# Nanobody substitutions along a helical face of a SleB domain

How should a binder cover a helix on which greasy and charged side chains sit side by side? That is the problem posed by this site on a cell wall hydrolase SleB domain-containing protein. Leucines offer surface to bury, but the neighboring arginine and glutamate are costly to strip of water. All structures and binding outcomes here come from computer prediction, and none has been measured at the bench.

Target: MGQDRDVDVLARTLWGEARGEGAAGMVAVGWTIRNRAAKPSWWGRDIVSVCQAPYQFSCWNKSDPNYPYLSGAKQIPAGEYLRAREASLAVISGSQPDPTGGATHYYATTMAKPPAWAAQAKRTATIGRHVFFRDVP

Starting nanobody (VHH): EVQLVESGGGQVETGGSLRLSCQASGSTSSIYLMAWFRQRPGKEREFVATILMKSDFTTYGSSVKGRFTISRDNAKSTVYLQMNSLKPEDTAVYYCYARSRSRPSWGQGTQVTVSS

A model of the two together, with the target as the first chain:
């Protein structure tokens, strides 16, 4: 598999989605992406397709202020990229085990009300500012 | 604390090869990752290659994949970057990076110049 591309695309996705959550938060979000890739569905069938699935991670929308950094038109500052890449490597290699209990979905704890799907899913973890769920119908 | 010393830089013609070394010293037992970055003239520092010290899992930047190989000494906290099929755009200062649980360390860099 194109592991170098997987690591890079995941790193950029974690930077765009979760860089404010620290290493633990980025690893958690990364594992939901890996868990999705392991169960191909409408959300994608591999790391890259899950990351870039329409409407899943807004940082991949061309209008998003972060998009130039994800596309490589601009360079993510080296320190920030290294932290995101370390999280990406930990997820892809499995050197840090899945902290989310097999989650494929999450929402921010600051969300005014839970998404409708959460009522029919299993809550498995709260990590940073995110609540994680598996068994989403 | 970890100190990193790069060596092996120099001048080479297009198509040539160089091998860079990075020797870590000090509190090296906690290092879990080593990497190479480079800074091309007028550009920001960019990722080149990484190796996880426990598993020897490696990944590469897209511009160097297939031409560069990162490896390490089995017994020592030393990593290498074998650079083949060098191009003028590979001209840069190459920096070694090591990550431990406490904080990252950078080397001072070694210059690689690829002439046309």
């Amino acid at each position: 598999m194109g592991q170098d591309r997987d690591v890079d695309v995941l790193a950029r996705t974690l930077w765009g989605e979760a860089r404010g959550e620290g290493a633990a938060g980025m690893v958690a979000v990364g594992w939901t992406i890996r868990n999705r890739a392991a169960k191909p569905s409408w959300w994608g069938r591999d790391i890259v397709s899950v990351c870039q699935a329409p409407y899943q991670f807004s940082c991949w929308n061309k209008s998003d202020p972060n998009y130039p950094y994800l596309s490589g038109a601009k360079q993510i500052p080296a320190g920030e990229y290294l932290r995101a890449r370390e999280a990406s490597l930990a997820v892809i290699s499995g050197s840090q085990p899945d902290p989310t209990g097999g989650a494929t979905h999450y929402y921010a704890t600051t969300m005014a009300k839970p998404p409708a799907w959460a009522a029919q899913a299993k809550r498995t973890a709260t990590i940073g500012r995110h609540v994680f769920f598996r068994d989403v119908p | 604390e970890v100190q990193l010393v790069e060596s092996g830089g120099g001048q080479v013609e297009t198509g040539g090869s160089l091998r860079l070394s990075c020797q870590a010293s000090g509190s090296t037992s906690s290092i879990y990752l080593m990497a190479w970055f480079r800074q091309r003239p007028g550009k920001e520092r960019e990722f080149v290659a990484t190796i996880l010290m426990k598993s020897d899992f490696t990944t590469y930047g897209s511009s160097v994949k297939g031409r560069f190989t990162i490896s390490r000494d089995n017994a020592k906290s030393t990593v290498y970057l074998q650079m083949n099929s060098l191009k003028p755009e590979d001209t840069a200062v190459y920096y070694c990076y090591a990550r431990s649980r406490s904080r990252p360390s950078w080397g001072q860099g070694t210059q690689v110049t690829v002439s046309s």

Numbering is sequential along each chain, with no antibody scheme. Substitutions are always in the nanobody, and each variant is compared with the template, meaning the best design so far.

The starting nanobody lies across the target's helical L82, R85, E86 and L89, while its CDR2 and adjoining framework reach the target's Q3, D4 and V7.

## CDR3 and the target's L82

Y97L gives a predicted gain and becomes the template. The tyrosine rests against the target's L82 and hydrogen-bonds to its E86; leucine keeps only the L82 contact. In the framework, F37 picks up the target's A78 and K65 its M1, while W106 leaves L82. A compact aliphatic side chain apparently suits this spot well enough to outweigh the lost hydrogen bond.

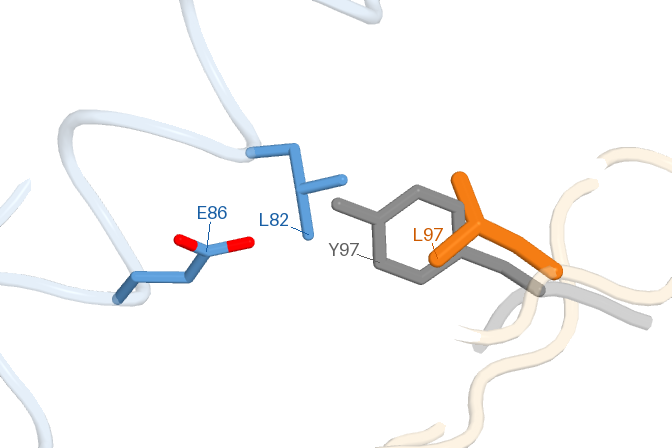
Y97L beside the target's L82 and E86, with the old side chain gray, the new one orange and target residues blue. These views use one predicted model apiece and draw its polar contacts as dashes; the text follows the consensus of the predictions, so the two can differ.

## CDR1 and CDR2 across the helix

With L33M, T50S and F57G, computed binding goes down sharply, and the complex cannot be modelled reliably. In the template, L33 and T50 only graze the helix, whereas F57 lies against the target's Q3 and L89. Removing that ring is the likeliest cause, though it is not tested alone.

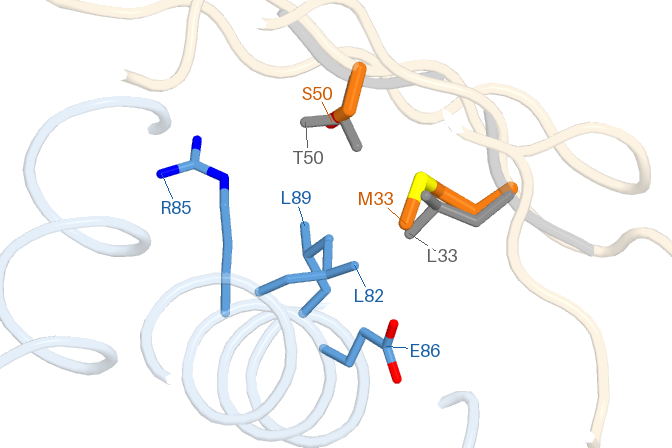
L33M and T50S overlaid on the template's pose, near the target's L82, R85, E86 and L89.

L52G, F57H and R99Y together bring a large predicted loss, with no dependable binding mode. L52 and F57 provide nonpolar cover for the target's L89, and R99 forms a salt bridge with its E86. The variant thins that cover and removes the charge at once, so either could be responsible.

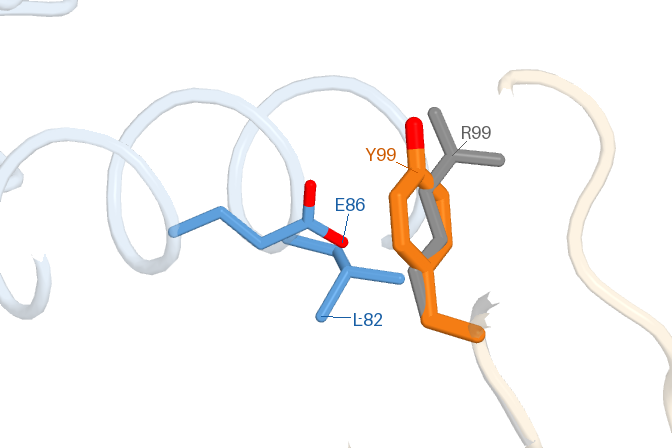
R99Y overlaid on the template's pose, beside the target's L82 and E86.

T50N with S55K greatly improves predicted binding, and both enter the template. T50 only brushes the target's R85, but asparagine hydrogen-bonds to it and also touches L89. S55 has no lasting contact, whereas the longer lysine donates a hydrogen bond to the backbone of the target's S93, a residue F57 now meets too. Both substitutions find polar partners, so the credit cannot be divided.

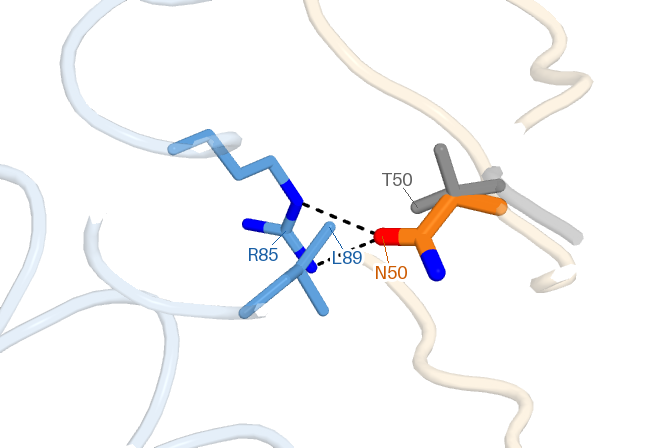
T50N with the target's R85 and L89.

L33F on its own produces a large predicted loss. The leucine sits against the target's E86 and L89; phenylalanine keeps both and adds L82, while F57 reaches the target's I92. These contacts do not explain the drop. The ring may crowd its neighbors in this template.

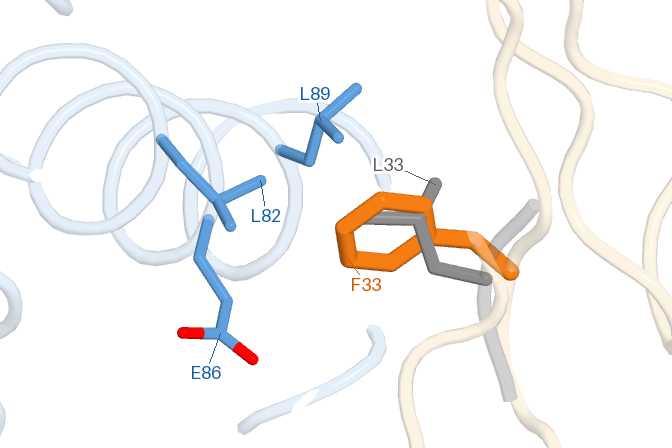
L33F with the target's L82, E86 and L89.

Predicted binding is also strongly reduced by N50R, which leaves the nanobody without a reliable placement. The asparagine's amide can accept a hydrogen bond from the target's R85. Arginine puts a longer, positively charged side chain next to that positive charge, so repulsion and crowding are both plausible.

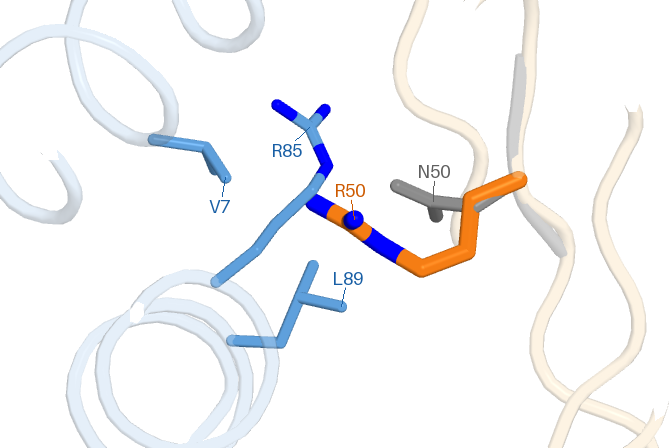
N50R overlaid on the template's pose, near the target's V7, R85 and L89.

Combining L33R, L52Y, L97I and P104L sends computed binding far down, and no convincing complex emerges. Arginine at 33 might pair with the target's E86, but it also brings charge against L89. Tyrosine adds bulk near the target's L89 and S93, and the other substitutions reshape side chains touching its L82. No single cause can be picked out.

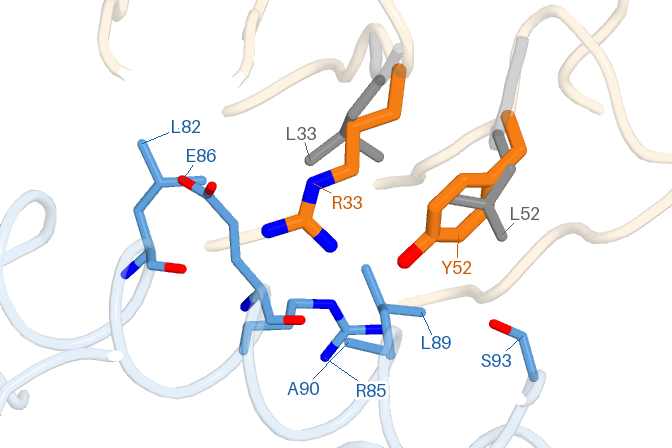
L33R and L52Y overlaid on the template's pose, along the target's L82, R85, E86, L89, A90 and S93.

Y32F, L33F, M53W and P104S yield a predicted gain, and all are carried forward. Y32 hydrogen-bonds to the target's E86; without the hydroxyl, F32 lies along E86, L89, A90 and S95. F33 again spans the target's L82, E86 and L89, and F57 trades S93 for I92. Position 53 stays off the target, and S104 touches L82 more lightly than proline does.

So L33F, harmful alone, is acceptable in this company. Perhaps the changed neighbor at 32 lets both rings settle against the helix, but no variant isolates that effect.

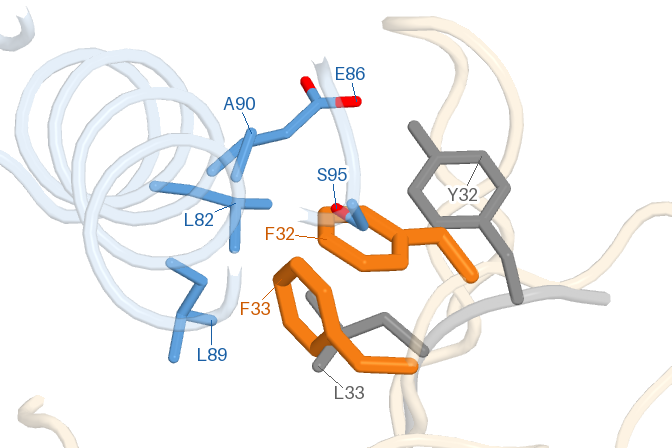
Y32F and L33F with the target's L82, E86, L89, A90 and S95.

## The CDR1 rings, CDR2 and nearby CDR3 residues

For L52M with K55D, the result is a large predicted loss and an uncertain pose. L52 contacts the target's L89, and K55 hydrogen-bonds to the backbone of its S93. Methionine remains nonpolar, but aspartate is short, negative and unable to donate that bond, making it the stronger suspect.

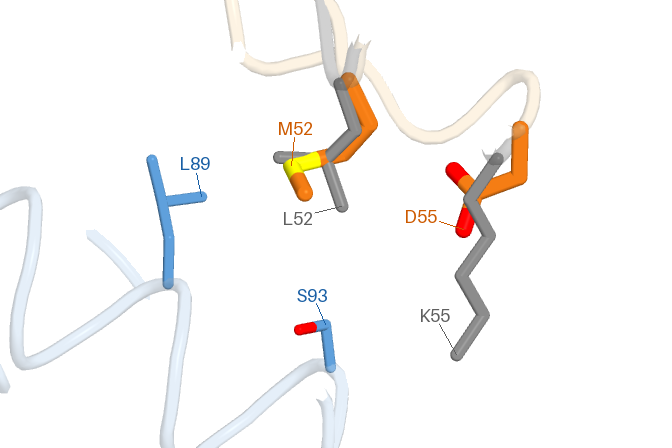
L52M and K55D overlaid on the template's pose, beside the target's L89 and S93.

F33Q and S102N reduce predicted binding severely, leaving no trustworthy model of the complex. S102 merely skims the target's E86, while F33 bridges its L82 and L89. A polar amide is probably a poor replacement for a ring between two leucines.

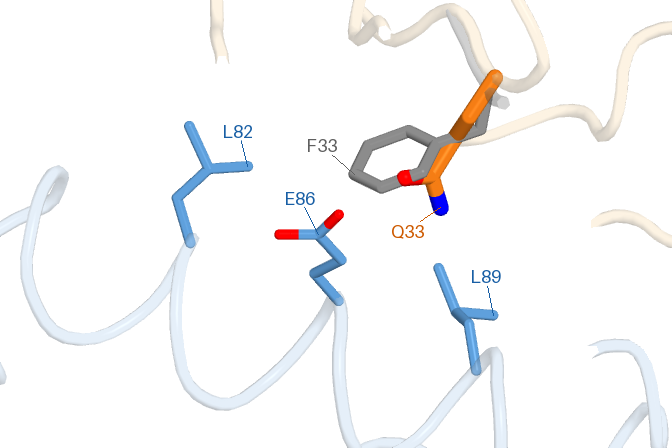
F33Q overlaid on the template's pose, with the target's L82, E86 and L89.

Computed binding goes down steeply with N50Q, L52N and S102H, and the pose is again unresolved. Glutamine keeps the amide but lengthens its reach, which may spoil the hydrogen bond to the target's R85. Asparagine at 52 puts a polar group against the target's L89, and histidine adds bulk near E86. Any of these could contribute.

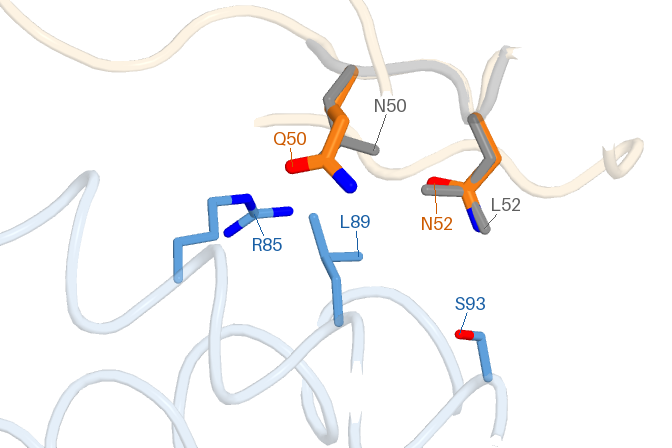
N50Q and L52N overlaid on the template's pose, near the target's R85, L89 and S93.

A large predicted loss follows F32Q, F57S and R101H, with no well-defined complex. F32 covers the end of the target's helix, and F57 fills the space among its Q3, V7, L89 and I92. Swapping both rings for polar groups likely matters more than changing R101, which has only a glancing contact with the target's E86.

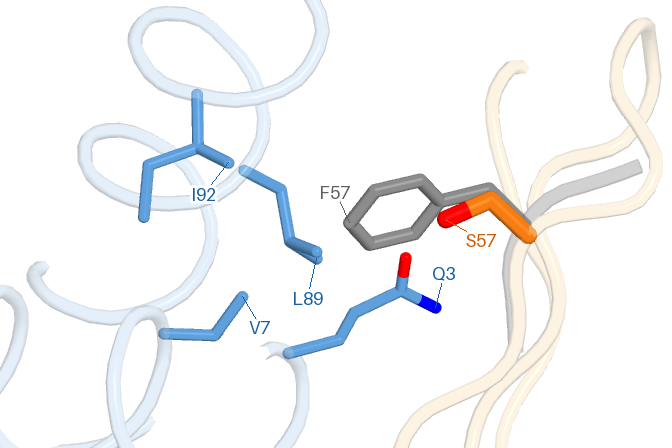
F57S overlaid on the template's pose, among the target's Q3, V7, L89 and I92.

## The loop edges and the target's R85 and E86

D56P, S100E and R101N leave predicted binding essentially unchanged, so the template stays. Positions 56 and 100 have no persistent target contact before or after, and N101 gives up the arginine's faint contact with the target's E86. These positions appear to lie outside the working interface.

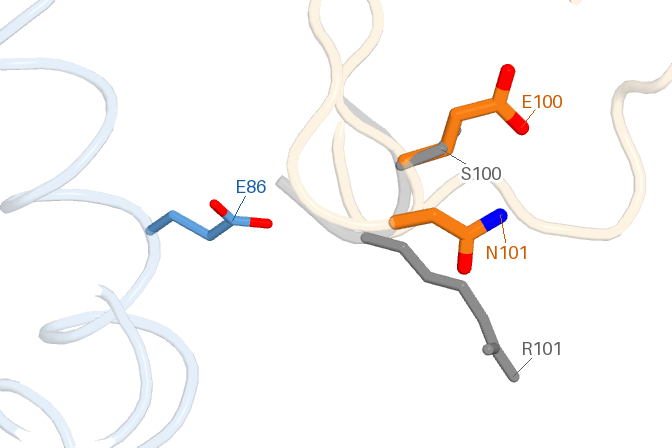
R101N and S100E near the target's E86.

D56P alone likewise makes no real difference to predicted binding and is not adopted here. Neither side chain engages the target, and CDR2 seems to tolerate proline's restricted backbone.

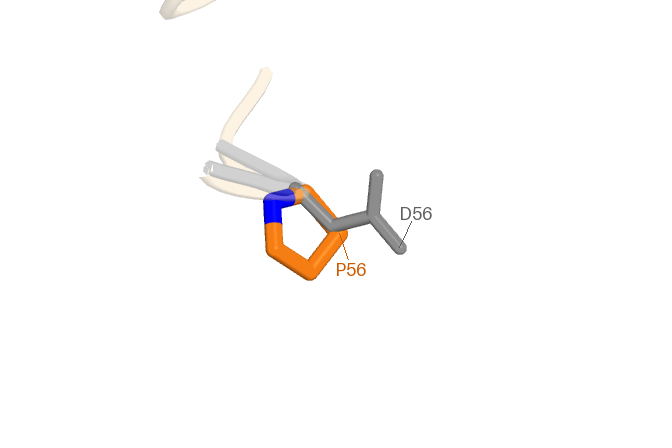
D56P, with no target residue close enough to be drawn.

With N50T, L97Y and S104D, predicted binding is greatly reduced. T50 still hydrogen-bonds to the target's R85, and Y97 still meets L82, though without the E86 bond it makes in the starting design. D104 shifts the light contact from the target's L82 to R83, W106 gains A78, and F32 loses S95. These small shifts hardly explain the drop, although two substitutions undo changes from earlier predicted gains.

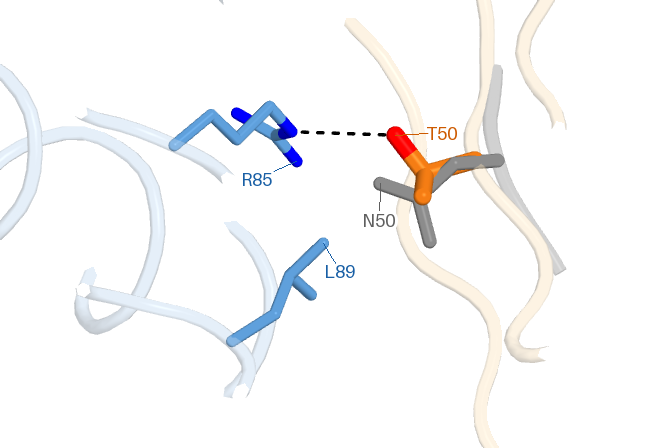
N50T with the target's R85 and L89.

L52M, R99F, S102G and S104A hold computed binding about level, and the template is kept. F99 gives up the salt bridge but spreads over the target's L82, R83 and E86. M52 moves from the target's L89 to S93, which K55 and F57 also lean against, while G102 and A104 stay marginal. W106 gains the target's A78, but F32 loses L89 and S95.

New packing may be offsetting what is lost. The tolerance of M52 here also points toward K55D as the problem in the earlier pair.

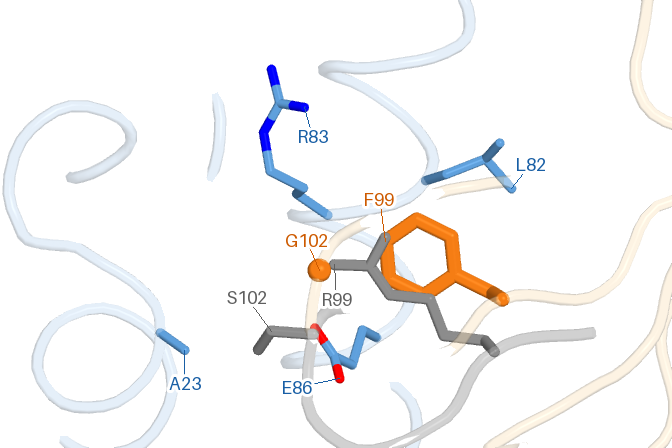
R99F and S102G with the target's A23, L82, R83 and E86.

F32Y, N50T and K55M cause a large predicted loss, and the nanobody finds no settled position. A hydroxyl returns to the ring lying along the target's L89 and A90, the amide facing its R85 disappears, and methionine cannot donate lysine's hydrogen bond to the S93 backbone. Their separate costs are unknown.

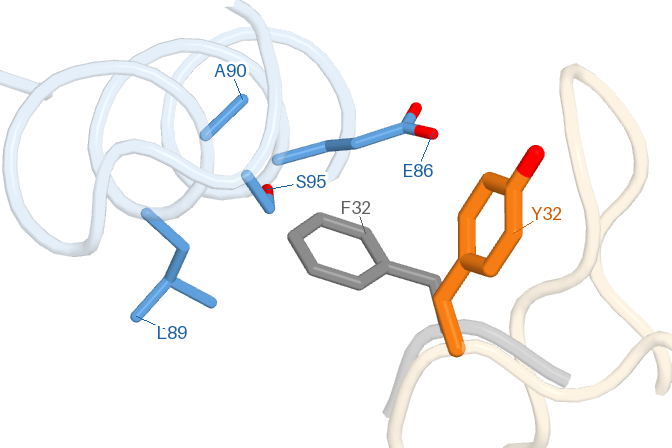
F32Y overlaid on the template's pose, beside the target's E86, L89, A90 and S95.

D56P, R101N and S102G improve predicted binding and are kept. P56 and N101 make no sustained target contact, and G102 skims the target's E86 much as serine does, so contacts do not account for the gain. Each substitution has already appeared in a neutral variant; together they may favor a better loop shape.

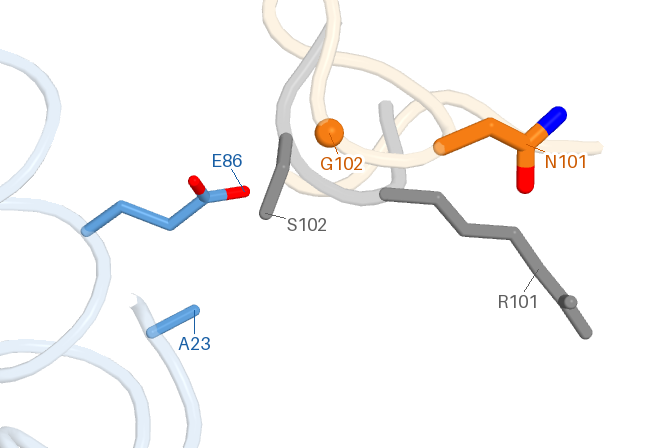
S102G and R101N near the target's A23 and E86.

## What this target wants from a binder

The best design carries Y32F, L33F, T50N, M53W, S55K, D56P, Y97L, R101N, S102G and P104S. Its predicted binding is far better than the start's, and its interface is modelled with confidence.

Final nanobody: EVQLVESGGGQVETGGSLRLSCQASGSTSSIFFMAWFRQRPGKEREFVANILWKKPFTTYGSSVKGRFTISRDNAKSTVYLQMNSLKPEDTAVYYCLARSNGRSSWGQGTQVTVSS

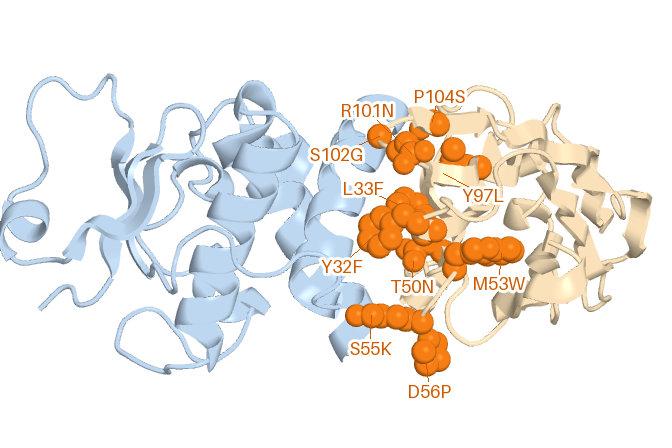
The final complex, with the target pale blue, the binder pale orange and side chains that differ from the start as orange spheres.

The predictions favor nonpolar cover along the helix. The nanobody's L97 and F37 meet the target's L82, F33 bridges L82 and L89, and F32, L52 and F57 surround L89, with F57 extending to V7 and I92. Phenylalanine at 33 is favored only in combination with other changes.

Around that cover, the predictions favor well-placed polar partners: asparagine at 50 for the target's R85 and lysine at 55 for its S93 backbone. R99 pairs with the target's E86, although phenylalanine is tolerated there in one combination. The nanobody's T58, T59, Y60 and K65 hold the target's Q3 and D4, and its F47 lies against Y81 and R85, but these positions are never varied.

The predictions argue against arginine at 50 and against combinations that put small or polar residues at 32, 33, 52 or 57, or remove the lysine at 55. Loop positions 56 and 100 to 102 offer more freedom. Extra contacts alone do not guarantee a predicted gain, so each side chain needs judging together with its neighbors.